The target is a DUF402 domain-containing protein from Actinomycetes.

Target sequence: MEVIGDEVQLAFTKYDGSPHWHVPTRLLGDDEHGTWLHSPAGTRTWRPGLELIYDRPTVVCLPRHQRRERDGDQHWVATLYDTAPAGAMETYVDITTPAVWSAGRVTTVDVDLDVVQRGGEEPFIDDKDEFDLHRIAYGYPEELVTATRSAAAAVLAAVTWRTPPFDGVTARRWLALADPTWPPVPPPSS

Starting minibinder sequence: VTTEELFRDLDNVSPNDVIVEFLEPQSQAEIDALSARIEREVGLPKHSAALILYVGSPQQFLRVKGSSPEQKRRAEDYLRGAGIPLRFLERQ

Here is the predicted structure of the unmutated complex.
Amino acid sequence: MEVIGDEVQLAFTKYDGSPHWHVPTRLLGDDEHGTWLHSPAGTRTWRPGLELIYDRPTVVCLPRHQRRERDGDQHWVATLYDTAPAGAMETYVDITTPAVWSAGRVTTVDVDLDVVQRGGEEPFIDDKDEFDLHRIAYGYPEELVTATRSAAAAVLAAVTWRTPPFDGVTARRWLALADPTWPPVPPPSS
Amino acid sequence: VTTEELFRDLDNVSPNDVIVEFLEPQSQAEIDALSARIEREVGLPKHSAALILYVGSPQQFLRVKGSSPEQKRRAEDYLRGAGIPLRFLERQ
Repeated sequence: MEVIGDEVQLAFTKYDGSPHWHVPTRLLGDDEHGTWLHSPAGTRTWRPGLELIYDRPTVVCLPRHQRRERDGDQHWVATLYDTAPAGAMETYVDITTPAVWSAGRVTTVDVDLDVVQRGGEEPFIDDKDEFDLHRIAYGYPEELVTATRSAAAAVLAAVTWRTPPFDGVTARRWLALADPTWPPVPPPSS
Repeated sequence: VTTEELFRDLDNVSPNDVIVEFLEPQSQAEIDALSARIEREVGLPKHSAALILYVGSPQQFLRVKGSSPEQKRRAEDYLRGAGIPLRFLERQ
């Protein structure tokens, strides 16, 4: 279903299938970078034991429509903000398996590594220690480890050099398309 | 974030829920340990206690979902005795 404004539940799992972050969103559309989703300020996101409420509106970029997948080309999900005051979150990219779409839902496996940039600061790769522990504990196949490391490096470079969609302009453009009258996205039915 | 704003932003707050704000910063490990102890002592399902955060805010809230007034009371009693600076929040 591809109707702009439709509810899309973005759900992460850990490699063993256990629940991780859940993000209620609405569909904005597609471009050359992938599919774009939106969550307004006040959106409640959650994982077991933690609920996190957004202070600002976000857009999410999900890579799609790659003509030929290179290592890590679809192994990320980016949450982007319009303008970040110094120290506030600007770019948060989860390194993941390629997303799987179904009606009203997108699922992906979190593979621990994140690329993070706060306003006025250099980007960095976060959670390397967690990745190292989980690689062993969950038994990540070598192909996944290679793709994950490649994706983290490529995303870090793209954020560092402000390569679209990490240029600030792309996210702002998509945020401007969100309809301020859209109601909050309800949690999914049980 | 005010109490009113918090209750507006949370979904499905029951009269049996206990919501507190920590008055001093707590680590994630401390909150995870507290949550597990409350769940065990009150007899609540795993993940009945959850940390609530707002992006960009240092405030830390804990919500304990109870199914009965007795579970609410027991969770409140546990938290009052925990030795952690906190305040209870009520919907106005």

All structures and outcomes here are computed predictions rather than measurements, and real binding may differ.

Y54M, in the binder's second strand, ranks far lower than the starting design. Tyr54 rests against target Ile53, whereas with methionine the binder has no reliable placement on the target. A flexible chain may be a poor substitute for the broad, rigid ring. Tyrosine stays.

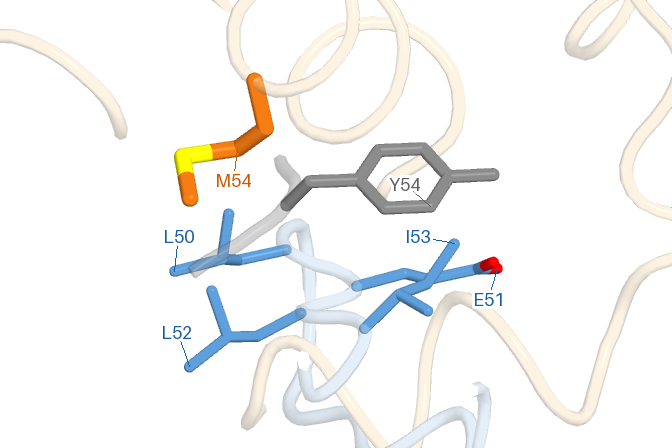
Y54M laid onto the earlier design's pose, with the old side chain gray, the new one orange, and target Leu50, Glu51, Leu52 and Ile53 blue. In every panel, a dashed line is a polar contact in that particular model; only those that persist from model to model count as bonds in the text.

N12D, in a binder loop, scores above the starting design. Asn12 has no stable contact with the target, but Asp12 forms a salt bridge with target Arg44. Binder Leu10 also settles against that arginine, while binder Arg63 brings a like charge near it. The new carboxylate probably outweighs any repulsion, and this variant becomes the incumbent.

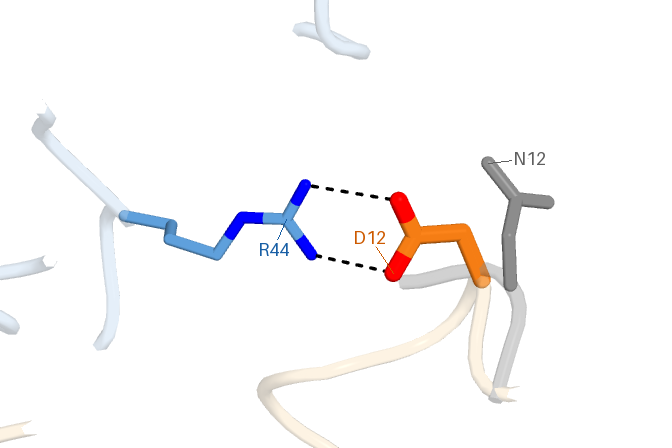
N12D beside target Arg44.

I52D, in the second strand, falls far below the incumbent. Ile52 lies against target Glu51, and the aspartate variant has no dependable pose. Aspartate is a poor strand former and would put a negative charge beside the glutamate, either of which could explain the drop. The mutation is discarded.

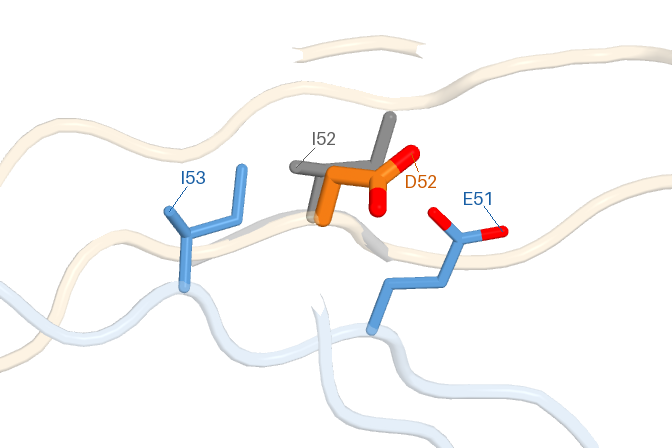
I52D laid onto the earlier design's pose, with target Glu51 and Ile53.

With A50I, earlier in the same strand, the design ranks far higher. Ala50 reaches only target Gly49, while Ile50 extends across Gly49, Leu50 and Glu51. A salt bridge from binder Asp11 to target Arg44, seen in the starting design, also returns. The larger, beta-branched side chain likely buries more surface and steadies the strand where it pairs with the target. A50I joins N12D in the incumbent.

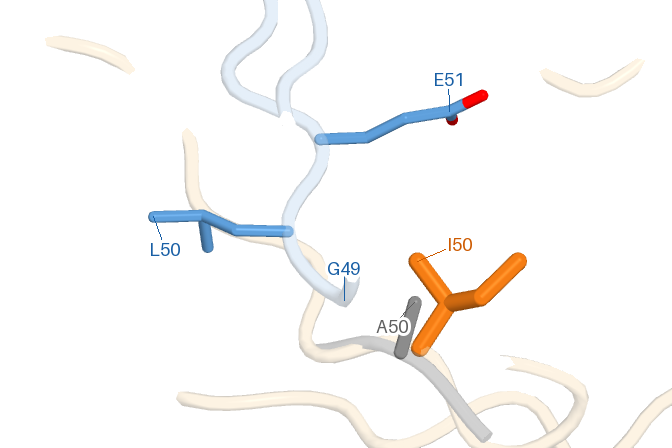
A50I with target Gly49, Leu50 and Glu51.

I52P scores far below this new incumbent and is dropped. Ile52 only grazes target Glu51 and Ile53 here, yet proline leaves the binder without a trustworthy placement. The flanking binder residues, Leu51 and Leu53, hydrogen-bond to the target backbone, so a proline between them probably distorts the paired strand.

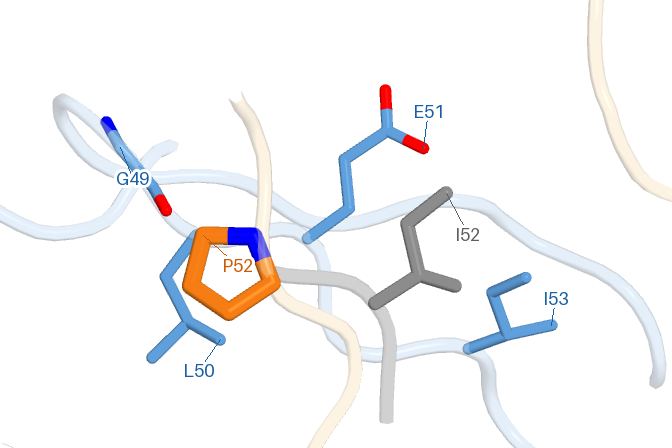
I52P laid onto the earlier design's pose, with target Gly49, Leu50, Glu51 and Ile53.

Q28I, in the binder's second helix, ranks about level with the incumbent. Gln28 makes no lasting target contact, and Ile28 merely brushes target Arg47. Binder Ile52 also closes on target Glu51, to no evident benefit. Position 28 seems too peripheral for added hydrophobic surface to matter, and glutamine is retained.

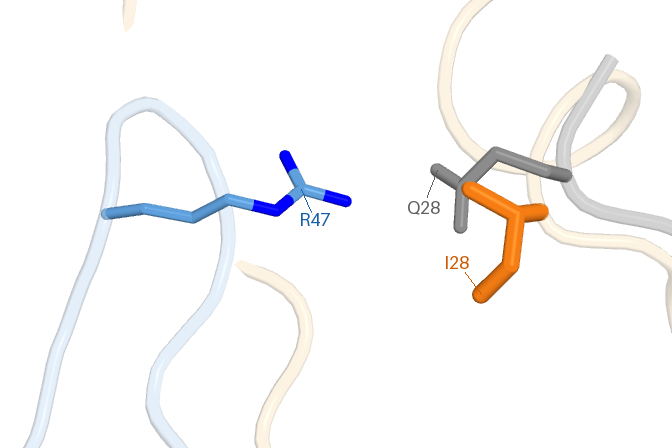
Q28I near target Arg47.

G56D, in the loop after the second strand, ranks higher. Where Gly56 has no consistent contact, Asp56 forms a salt bridge with target Arg56, hydrogen-bonds to the backbone of target Met89, and lies against target Asp55 and Ala88. Its own backbone also hydrogen-bonds to Asp55. Elsewhere, binder Asp9, Ile52 and Tyr54 gain packing against target Ile53, Glu51 and Asp55 respectively, while binder Val55 loses its packing against Asp55. The new polar interactions appear to more than repay the cost of placing a carboxylate near that target aspartate. G56D is carried forward.

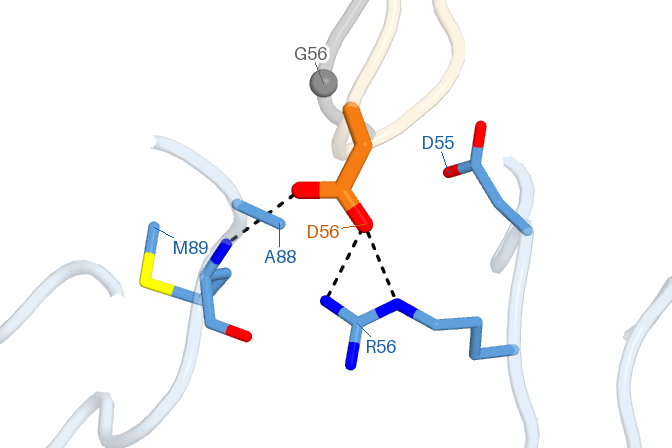
G56D among target Asp55, Arg56, Ala88 and Met89.

I52H scores below the incumbent. Ile52 now sits against both Glu51 and Ile53 of the target. His52 keeps the Glu51 packing and adds a hydrogen bond to it, but gives up Ile53. At target Arg44, binder Asp9 gains a backbone hydrogen bond and Arg63 moves away, while the Leu10 packing and Asp12 salt bridge disappear. Taken with aspartate and proline, this suggests that position 52 needs a nonpolar, strand-favoring residue more than a polar partner for Glu51. Isoleucine remains.

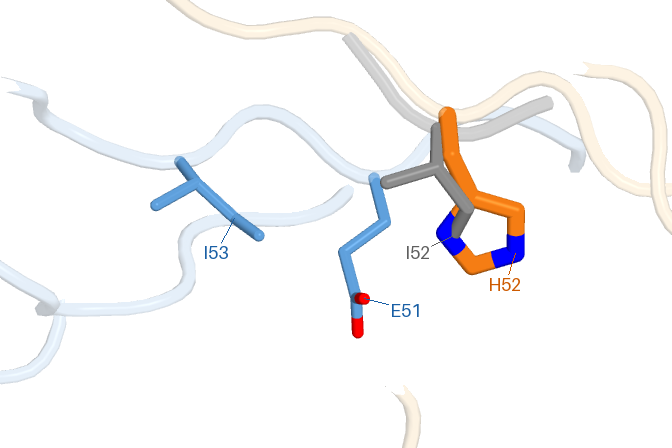
I52H with target Glu51 and Ile53.

L53R, in the second strand, leaves the ranking essentially unchanged. Like Leu53, Arg53 leans on target Leu50 and makes backbone hydrogen bonds with target Glu51 and Ile53. Binder Asp56 gains a salt bridge with target Arg118, with no clear effect. Arginine's aliphatic stem can presumably stand in for leucine while the backbone does much of the work. The incumbent keeps Leu53.

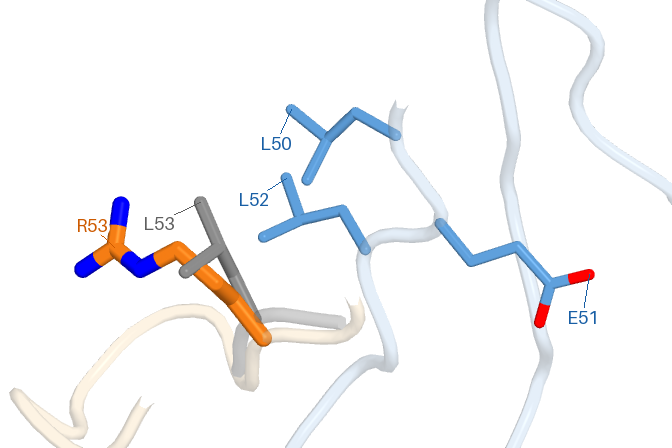
L53R with target Leu50, Glu51 and Leu52.

The V55K variant, altered just past the end of that strand, ranks lower. Val55 nestles against target Leu52, Tyr54 and Met89, with backbone hydrogen bonds to target Ile53 and Asp55. Lys55 keeps Leu52, Met89 and the Ile53 bond and reaches target Tyr81, but loses Tyr54 and the Asp55 bond. A long, charged chain probably suits this largely hydrophobic patch less well than compact valine, which stays.

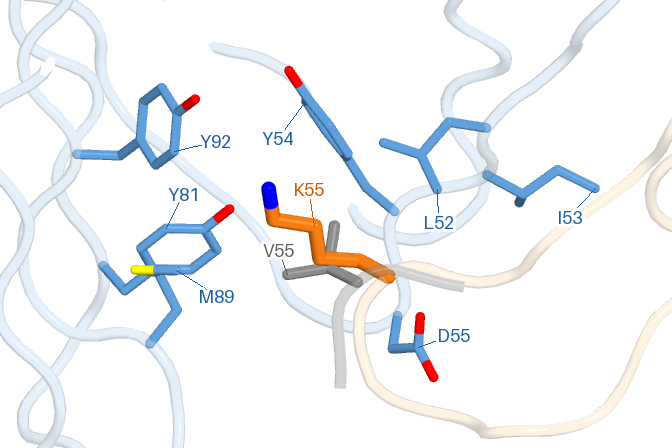
V55K with target residues including Leu52, Tyr54, Asp55, Tyr81 and Met89.

S57A, further along the same loop, scores on a par with the incumbent and is not adopted. Serine and alanine alike only skim target Asp55, so the hydroxyl seems to contribute little.

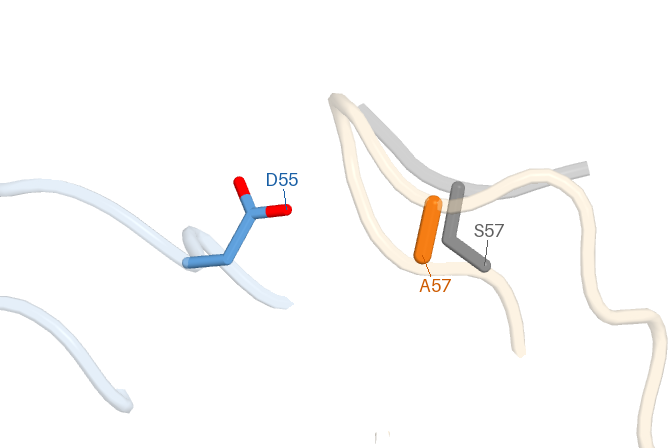
S57A near target Asp55.

H47S, in the loop before the second strand, makes no appreciable difference to the ranking. His47 rests on target Pro48, and Ser47 has no persistent contact. That packing appears dispensable, though the incumbent retains histidine.

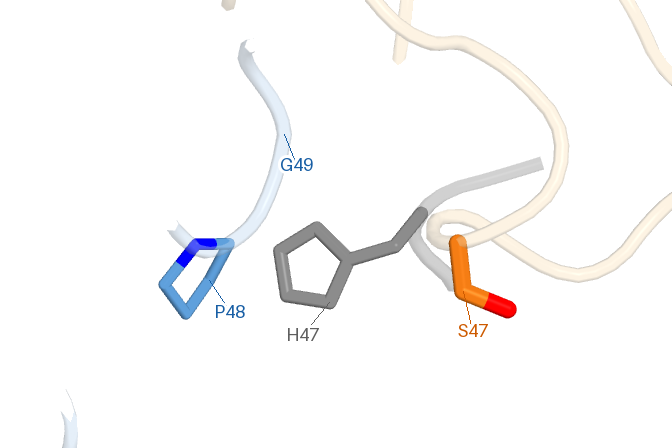
H47S with target Pro48 and Gly49.

A49G, early in the second strand, roughly ties with the incumbent. Either residue makes only glancing contact with target Gly49, so removing the methyl group probably costs little interface. Ala49 is kept.

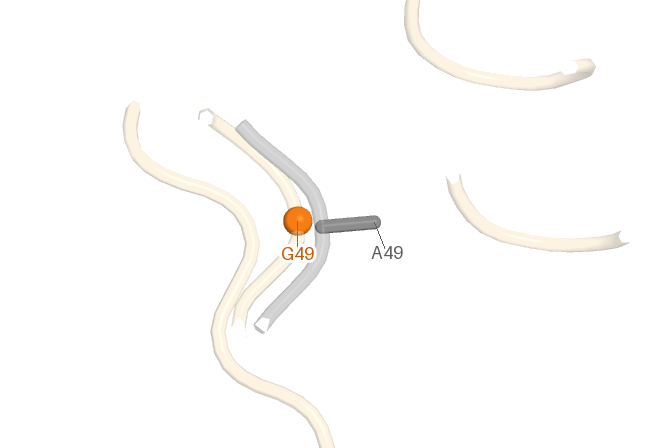
A49G, with no target residue close enough to be drawn.

L10P, in the loop after the first helix, ranks lower and is set aside. Leu10 lies along target Arg44, while Pro10 holds no steady contact. Binder Asp11 also loses its salt bridge with Arg44, and binder Asp9 and Ile52 lose their packing against target Ile53 and Glu51 respectively. Proline's restricted backbone may reshape the loop, spreading the loss beyond its own position.

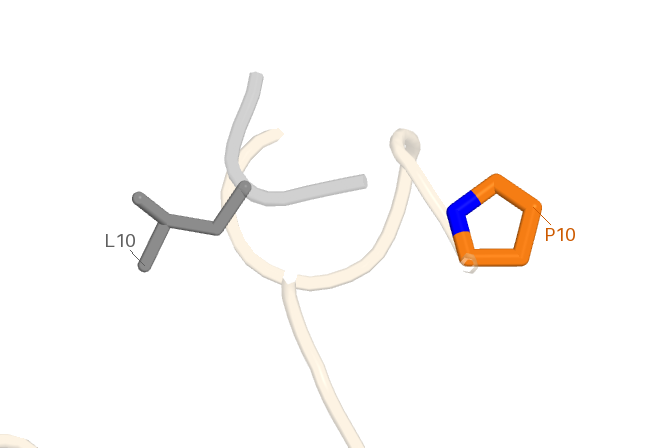
L10P, with the old binder laid onto the new pose and no target residue close enough to be drawn.

V55P scores below the incumbent. Pro55 preserves valine's packing against target Leu52 and Tyr54, but loses Met89 and the backbone hydrogen bonds to target Ile53 and Asp55. Binder Asp56 loses its backbone bond to Asp55 too, and binder Leu10 shifts from target Arg44 to Ile53. Proline has no amide hydrogen to donate, which likely frays this end of the strand pairing. Valine is again retained.

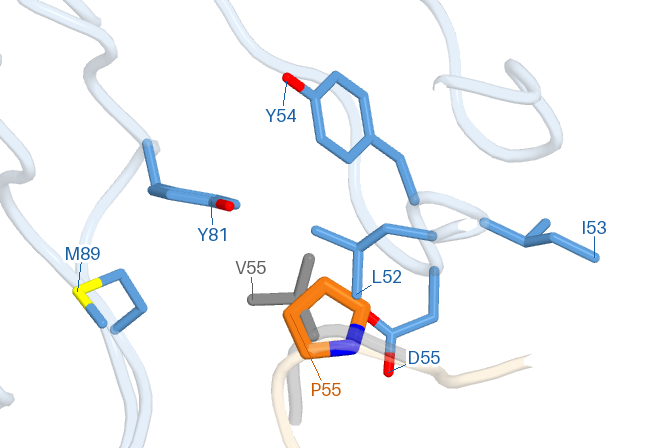
V55P with target Leu52, Ile53, Tyr54, Asp55, Tyr81 and Met89.

With Y54I, back in the second strand, the design ranks lower. Binder Tyr54 spans target Ile53 and Asp55, whereas Ile54 reaches only Ile53. Binder Asp56 gains packing against target Met89 and a salt bridge with target Arg118. However, the binder loses the Val55 backbone bond to Asp55, the Ile52 packing against Glu51, and the Asp11 salt bridge with Arg44. Since methionine also fares poorly here, the ring's shape and reach seem to matter beyond hydrophobicity alone. Tyrosine stays.

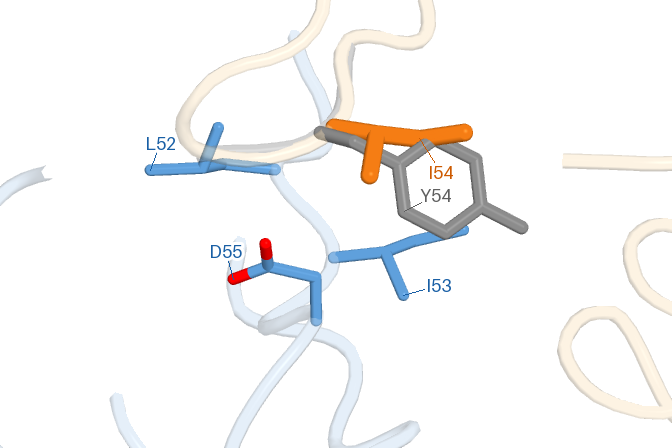
Y54I with target Leu52, Ile53 and Asp55.

The best design overall is N12D+A50I+G56D, which ranks far higher than the start and has a confidently predicted interface.

Final sequence: VTTEELFRDLDDVSPNDVIVEFLEPQSQAEIDALSARIEREVGLPKHSAILILYVDSPQQFLRVKGSSPEQKRRAEDYLRGAGIPLRFLERQ

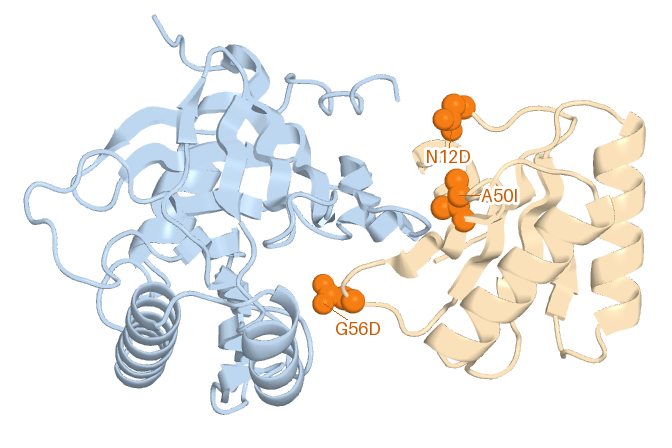
The whole final complex, with the target pale blue, the binder pale orange, and the side chains changed by N12D+A50I+G56D as orange spheres.

The predictions favor a binder that pairs a strand with the target's Gly49 to Ile53 segment, through the backbones of binder residues 51, 53 and 55. Along that stretch they prefer isoleucine at positions 50 and 52, tyrosine at 54, and a compact hydrophobic valine at 55 against target Leu52, Tyr54 and Met89. Position 53 accepts leucine or arginine, both of which reach target Leu50.

Around the strand, the predictions favor acidic loop residues facing the target's arginines. Binder Asp11 and Asp12 meet Arg44, with Leu10 packed alongside, and binder Asp56 meets Arg56. The substitutions tried at binder positions 28, 47, 49 and 57 matter little. For predicted binding, the changes to avoid are proline at 10, 52 or 55, aspartate or histidine at 52, lysine at 55, and methionine or isoleucine in place of the ring at 54.